The target is a bacterial 8-oxo-dGTP diphosphatase.

Target sequence: MLPIIVTAAILREGETVLITRRPLQSKHGGLWEFPGGKLDPNETPQEGLRRELREELGIDSEVGDIFEVVYFRYPQTPVLILAYECRHLDGVIQNIEVSEHRWVPVTELHRYDILPADAPIIARLQR

Starting binder sequence: MTRRERRERYIAAALQHREDLYREYGPDAPPHLIRTINLVVAELRRMQAADAARGLDLLPDDDQ

Predicted structure:
């Protein structure tokens, strides 16, 4: 079974981090995640993450250092998640390919139904 | 499990993914995906070395 490589953005404002809600009629609709997506074959992880943030939220971003790497075994295929520290550079956040976005205090992330694959990222944010 | 043990497991999984791509595609394995997996391994090793230098690699990973 072929692996999937996924990028994720850690965008911060003070003690908050940005999470987005999946479109309600999509697979896993209504669950929350860090913004990002599958890596296209011809882009670096940083290029792919900048593309996804523009596509999903309409923003320009700076992609910094890797924050965390997660291996997660879904029943269909394993996933490698590359989570990067990111900075919002330009644009007003819009819900283009997501149903909702929220800036959430790191200590309150437990109140949201966040994808299980993101649990190690949340744990690191809270340390 | 410790941070070191978790990162070792993730490195092994990433290397297995590389093997799976070679097994599926042979010499035609998508080179960009191979390069990204190599980046993943390098980043995990760098994070592991950084944890060790700070004395953090043997701490429990409390997301268990």
């Amino acid at each position: 079974m072929l692996p999937i490589i996924v990028t994720a953005a850690i965008l911060r404002e003070g003690e908050t981090v940005l999470i987005t809600r999946r479109p309600l009629q999509s697979k896993h609709g209504g669950l929350w995640e860090f913004p990002g997506g599958k890596l296209d074959p011809n882009e670096t992880p940083q290029e792919g993450l900048r593309r996804e943030l523009r596509e999903e939220l309409g923003i320009d971003s700076e992609v910094g250092d890797i924050f965390e790497v997660v291996y997660f075994r879904y029943p269909q295929t394993p996933v490698l998640i590359l989570a990067y520290e990111c900075r919002h550079l330009d644009g007003v956040i819009q819900n283009i390919e997501v149903s909702e976005h929220r800036w959430v205090p790191v200590t309150e992330l437990h109140r949201y139904d966040i994808l299980p694959a993101d649990a190690p990222i949340i744990a690191r944010l809270q340390r | 499990m410790t941070r070191r043990e978790r990162r070792e497991r993730y490195i092994a999984a990433a290397l297995q993914h590389r093997e799976d791509l070679y097994r599926e595609y042979g010499p035609d394995a998508p080179p960009h995906l191979i390069r990204t997996i190599n980046l993943v391994v390098a980043e995990l090793r760098r994070m592991q070395a950084a944890d060790a230098a700070r004395g953090l690699d043997l701490l429990p990973d409390d997301d268990q």

All the structures and binding effects described here were computed, and none was measured.

The first step, L44M, was predicted to weaken binding. Leu44, in the binder's second helix, had rested against Val69 on a target strand. Methionine is also hydrophobic, but it is unbranched and more flexible, and may have fitted less snugly. The variant could not be placed reliably on the target, so its own contacts were unknown.

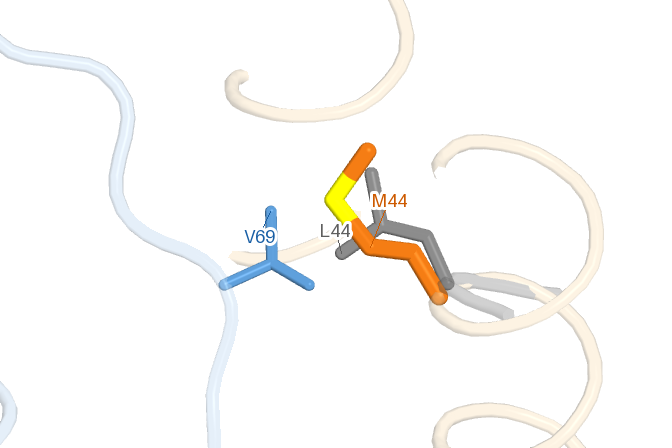
L44M beside target Val69, with the variant laid onto the earlier pose, the old side chain in gray, the new one in orange and target residues in blue. In every panel, a dashed line is a polar contact in that particular model; some don't hold up in repeat predictions, and the text doesn't count them.

With T36F, predicted binding was weaker than for the starting design. Thr36, also in the second helix, had lain against the target's Ile5 and Leu39. Those hydrophobic neighbors might seem to invite a phenyl ring, but there may have been room only for something small. Again, the model gave no trustworthy arrangement to inspect.

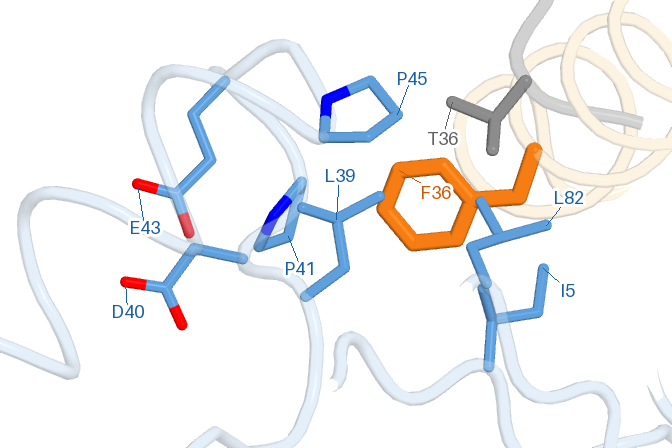
T36F among target residues including Ile5, Leu39, Pro41 and Pro45.

The next step combined H17E, L33V and D61W, and predicted binding was weaker. His17, in the first helix, had sat among the target's Pro3, Tyr71, Pro78 and Leu80. Binder Leu33 had only grazed target Ile5, and Asp61, in the binder's tail, had no lasting contact. Putting a charged glutamate on a largely nonpolar patch could have been costly, but with three changes and an uncertain binding position, the cause could not be assigned.

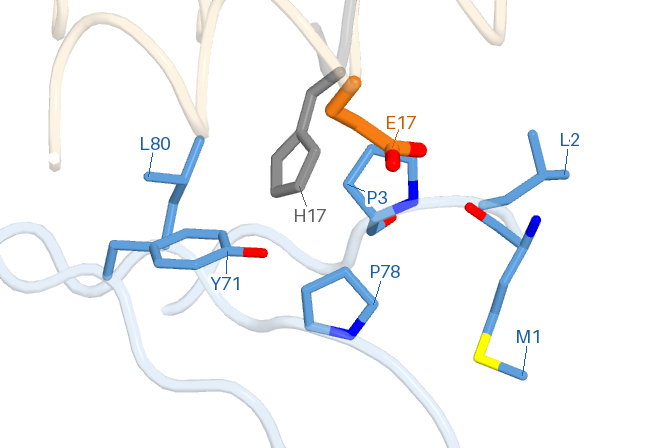
H17E near target Pro3, Tyr71, Pro78 and Leu80, with the variant laid onto the earlier pose.

Together, H17W, I37V and D63E were predicted to strengthen binding greatly. Trp17 kept histidine's contacts with the target's Pro3, Tyr71 and Leu80, reached Ile4 and Ile5, and formed a hydrogen bond to the backbone of Pro78. Val37 only brushed target Ile5 and Leu80, while Glu63 traded aspartate's contact with target Ala123 for glancing ones with Arg124 and Arg127. Binder Tyr10 also gained a hydrogen bond to target Arg124. The broad indole ring plausibly suited its nonpolar surroundings, though no single change could be credited. All three were carried forward in the best design so far.

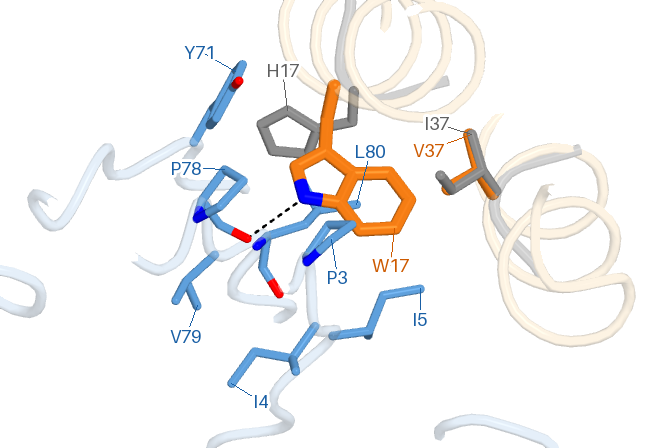
H17W and I37V near target Pro3, Ile5, Tyr71, Pro78 and Leu80, with the old binder laid onto the new pose.

Made alone on this new background, L33V left predicted binding weaker. Both leucine and valine touched target Ile5 from the second helix. Binder Glu24 gained a salt bridge to target Arg73 and binder Pro30 met target Pro3, but Trp17 lost its hydrogen bond to the target backbone. These mixed shifts gave no clear explanation, although valine's shorter reach and lower preference for helices may have mattered.

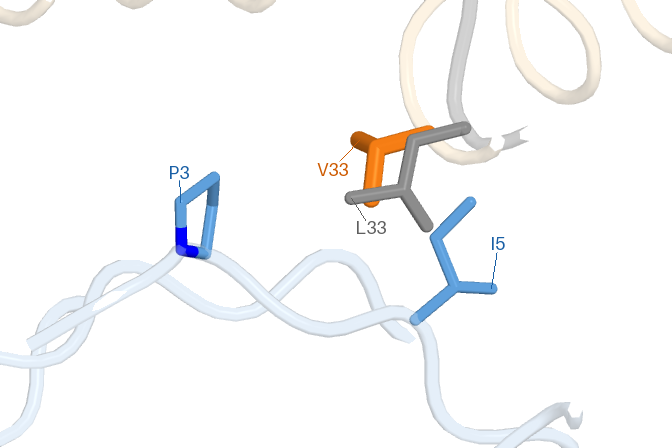
L33V beside target Pro3 and Ile5.

Predicted binding became far weaker with D20A. From the first helix, Asp20 had leaned on target Tyr71, hydrogen-bonded to it and formed a salt bridge with target Arg73. Alanine's methyl group can make neither polar interaction, and the variant had no dependable docked position. The carboxylate probably helped fix the helix in place.

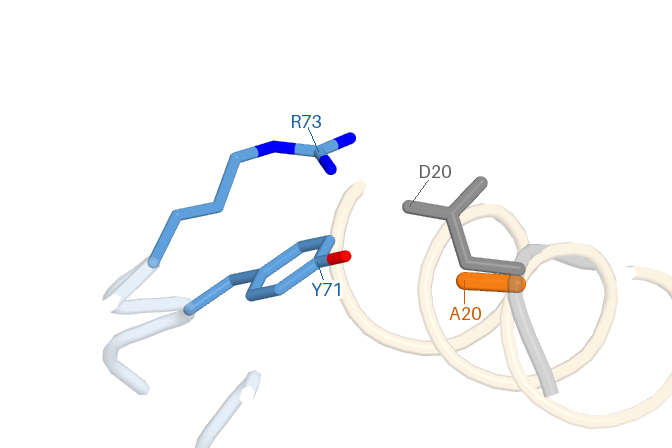
D20A near target Tyr71 and Arg73, with the variant laid onto the earlier pose.

L21M made no appreciable difference to predicted binding. Met21, in the first helix, kept leucine's contact with target Pro3 and extended to Pro78. Binder Pro30 also picked up target Pro3, while Trp17 lost target Ile4. Either hydrophobic side chain seemed adequate here, and leucine stayed.

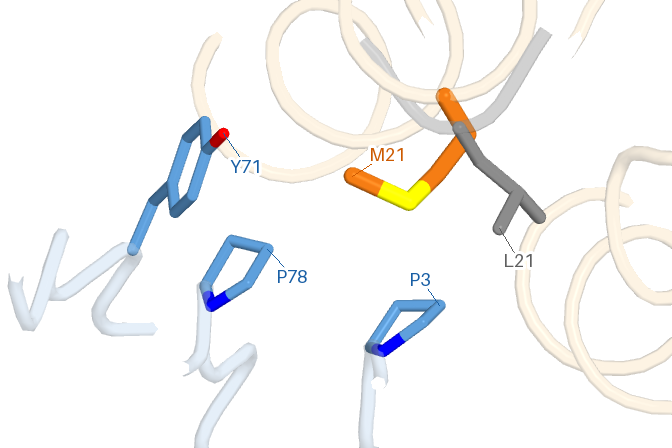
L21M near target Pro3, Tyr71 and Pro78.

The conservative change R6K was predicted to weaken binding. Arg6, early in the first helix, had lain against target Arg124 despite their shared positive charge. Lysine remained near that charge but lost the packing. The flat guanidinium groups of two arginines can stack, so lysine may have kept the repulsion without the compensation.

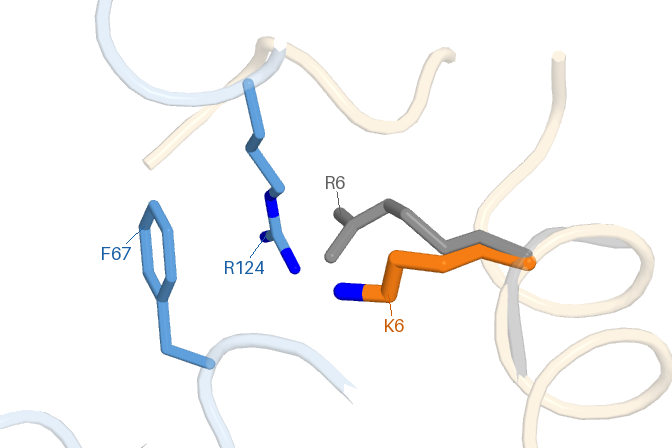
R6K near target Phe67 and Arg124.

One helical turn along, Y10H made predicted binding stronger. Tyr10 had covered the target's Phe67, Glu68 and Val69, with hydrogen bonds to Glu68, Arg124 and the Phe67 backbone. His10 kept just the hydrogen bond to Glu68 and the packing on Glu68 and Val69. Elsewhere, binder Leu33 gained target Pro3 and Trp17 lost target Ile4. Having fewer contacts at position 10 does not explain the gain, though a compact polar side chain may have sat more comfortably there. This became the best design so far.

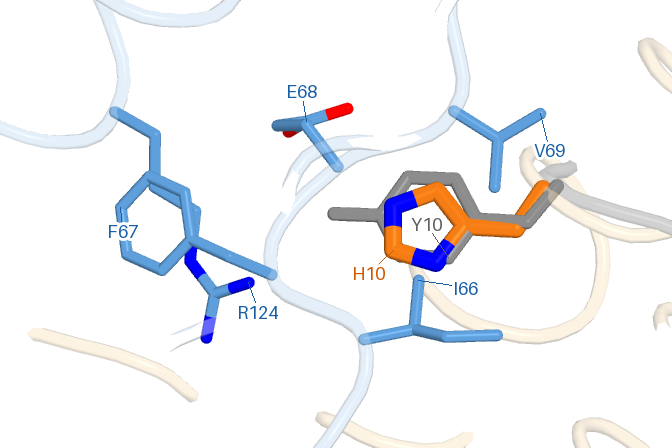
Y10H beside target Phe67, Glu68, Val69 and Arg124.

After W17A, predicted binding was about the same. Alanine still touched the target's Tyr71 and Leu80 but could not reach Pro3 or Ile5. Binder Tyr25 lost its hydrogen bond to the target's Met1 backbone, Tyr25 and Leu33 both left target Pro3, and binder Pro30 found target Leu2. Tryptophan was retained, but its bulk appeared dispensable in this background, a reason for caution in crediting it with the earlier large gain.

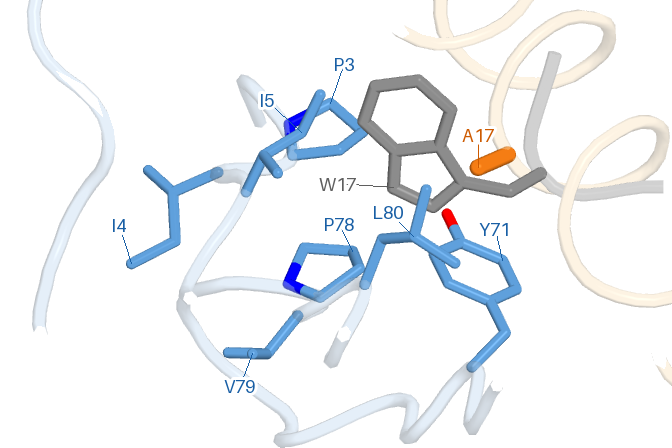
W17A among target residues including Pro3, Ile5, Tyr71 and Leu80.

H10R was predicted to weaken binding. Arginine preserved the packing on the target's Glu68 and Val69 and replaced histidine's hydrogen bond with a salt bridge to Glu68. However, it also brought positive charge close to target Arg124, and binder Arg6 lost its packing on that residue. Binder Val37 gained a contact with target Leu80. Repulsion and the disturbance of Arg6 may have outweighed the new interactions.

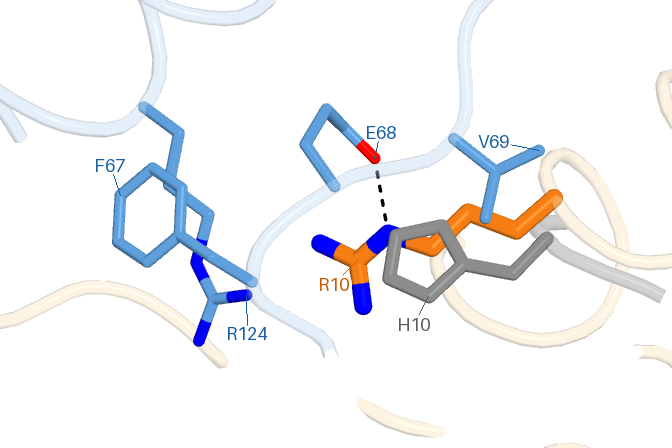
H10R beside target Glu68, Val69 and Arg124.

Predicted binding held roughly steady with Y25E. At the end of the first helix, Tyr25 had touched target Pro3 and hydrogen-bonded to the Met1 backbone, whereas glutamate lay against target Leu2. Binder Trp17 regained target Ile4, Leu33 lost target Pro3, and binder Arg9 lost its salt bridge to target Glu68. Tyrosine stayed, though its particular hold on the target's N-terminus seemed to add little.

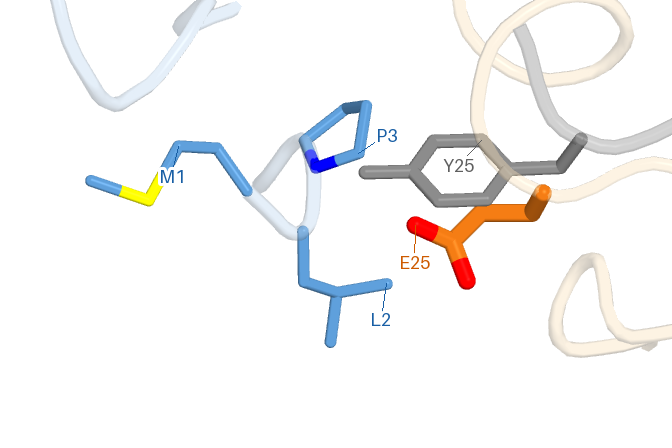
Y25E near target Met1, Leu2 and Pro3.

The combination of H10Q, W17G and E43Q left predicted binding essentially unchanged. Gln10 reproduced histidine's contacts with the target's Glu68 and Val69 and added a hydrogen bond to the Phe67 backbone. Gly17 made only faint contact with target Tyr71, while Gln43, in the second helix, settled against target Ile66, which glutamate had merely skimmed. Smaller shifts included binder Ala13 meeting target Val69 and Leu33 leaving target Pro3. Gains and losses may have cancelled, so the changes could not be judged separately, and none was kept.

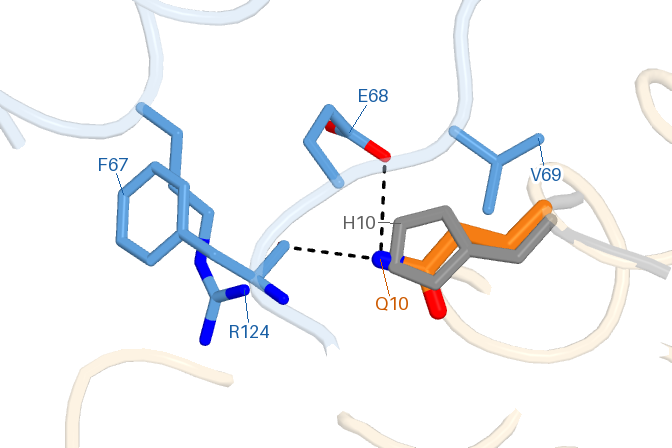
H10Q beside target Phe67, Glu68, Val69 and Arg124.

R6K, now made in the design containing His10, again gave weaker predicted binding. Here Arg6 had formed a salt bridge with target Glu68 while packing on target Arg124. This time lysine kept the packing, along with the nearby like charge, but lost the bridge. In both backgrounds, arginine's broad tip seemed to offset the positive surroundings in a way that lysine's did not.

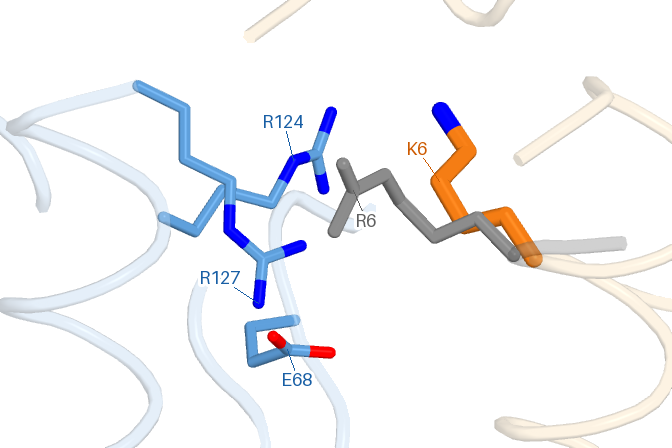
R6K near target Glu68, Arg124 and Arg127.

The same exchange further along the first helix, R9K, had little effect on predicted binding. Arg9 had formed a salt bridge to target Glu68 while sitting near the positive charge of target Arg127, and lysine made no persistent contact. Attraction and repulsion may have been lost together, leaving little net cost. Arginine remained in place.

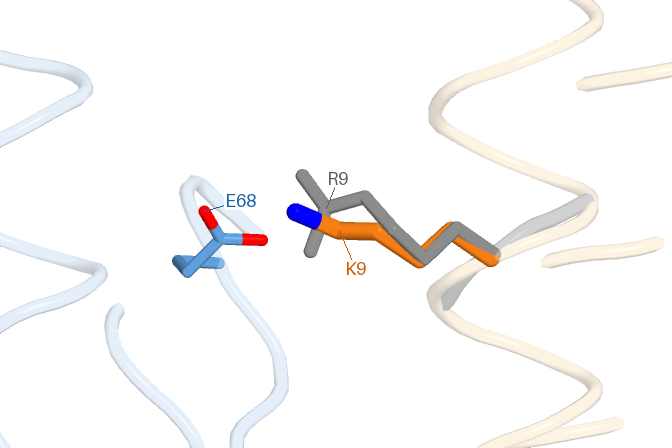
R9K near target Glu68.

R6W was predicted to weaken binding sharply. Tryptophan spread across the target's Phe67, Glu68 and Arg124, but could not form arginine's salt bridge to Glu68. Binder Arg9 lost its bridge to that residue too, although binder Asp61 gained one with target Arg127. Extra packing appeared to be a poor substitute for charge pairing on this polar surface.

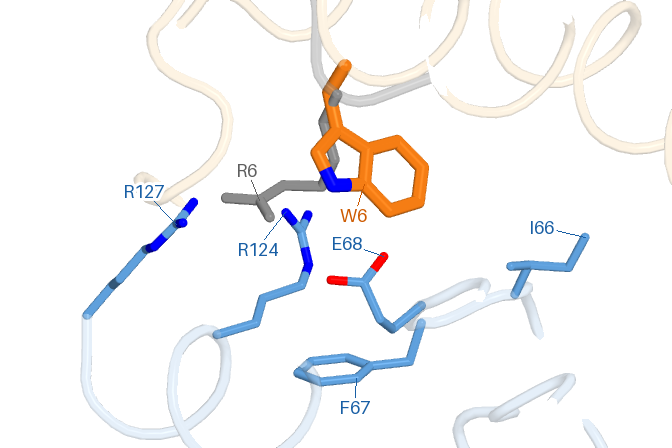
R6W among target residues including Phe67, Glu68, Arg124 and Arg127.

With R35Y, predicted binding stayed much as it was. Arg35, in the second helix, had scarcely reached target Pro41, and tyrosine found no consistent partner. The position probably lay too far to the side of the interface to matter, and the change was not adopted.

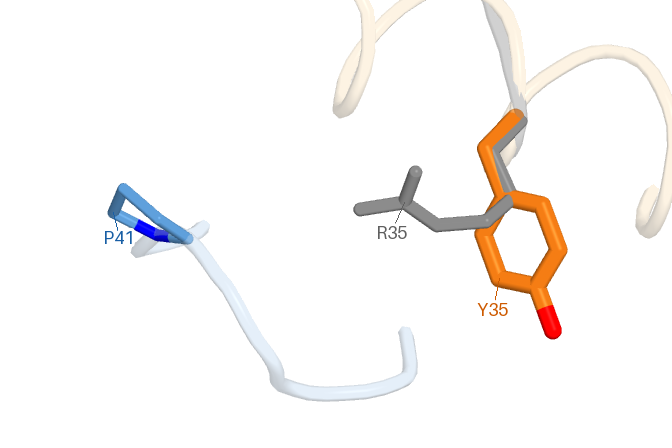
R35Y near target Pro41.

W17F was predicted to strengthen binding. Phenylalanine touched the same target residues as tryptophan, namely Pro3, Ile5, Tyr71 and Leu80, while binder Arg9 lost its bridge to target Glu68 and Leu33 lost target Pro3. The contacts alone did not account for the improvement. Since alanine had matched tryptophan, one possibility is that the indole's extra packing came with a cost in fit that the smaller phenyl ring avoided. The change was kept.

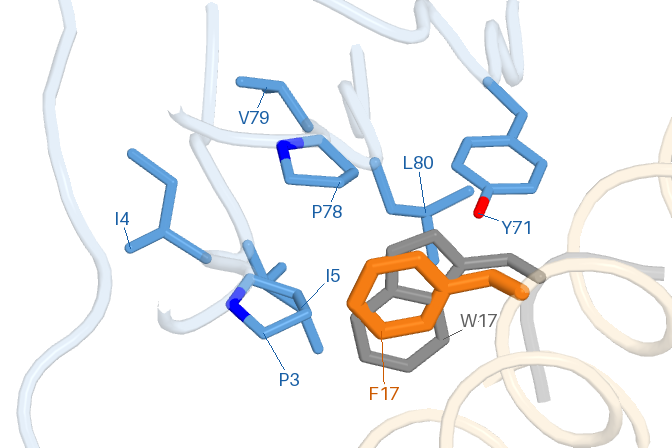
W17F among target residues including Pro3, Ile5, Tyr71 and Leu80.

That design was the best overall. It differed from the start by Y10H, H17F, I37V and D63E, its modelled interface was well defined, and its predicted binding was far stronger.

Final binder sequence: MTRRERRERHIAAALQFREDLYREYGPDAPPHLIRTVNLVVAELRRMQAADAARGLDLLPDDEQ

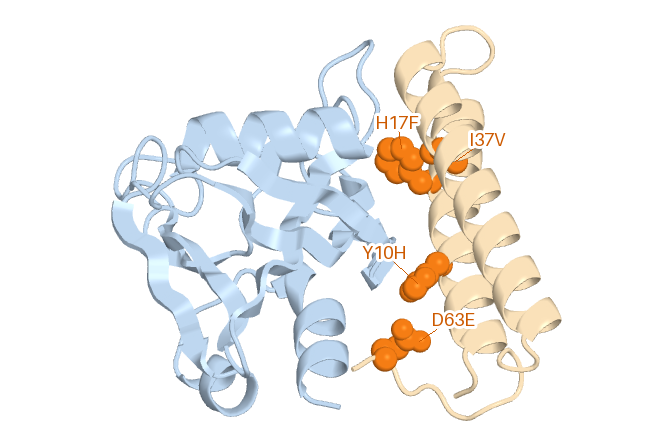
The final complex, with the target in pale blue, the binder in pale orange and the side chains that differ from the start as orange spheres.

Against this target, the predictions favored a first helix with polar contacts on either side of a nonpolar one. At one end, binder position 6 did best with arginine, pairing with target Glu68 and lying against Arg124, and position 10 with histidine, hydrogen-bonding to Glu68 and covering Val69. At the other, position 20 favored aspartate, engaging target Tyr71 and Arg73. Between them, position 17 tolerated alanine but preferred phenylalanine against target Pro3, Ile5, Tyr71 and Leu80. On the second helix, the predictions favored keeping leucine at 33 and the small threonine at 36, both on target Ile5, and leucine at 44, which finished against target Ile66. Binder positions 9, 21, 25 and 35 accepted the substitutions tried. The choices to avoid, by these predictions, were above all removing the carboxylate at 20 or placing tryptophan at 6, followed by lysine at 6, arginine at 10, valine at 33, a bulky ring at 36 and methionine at 44.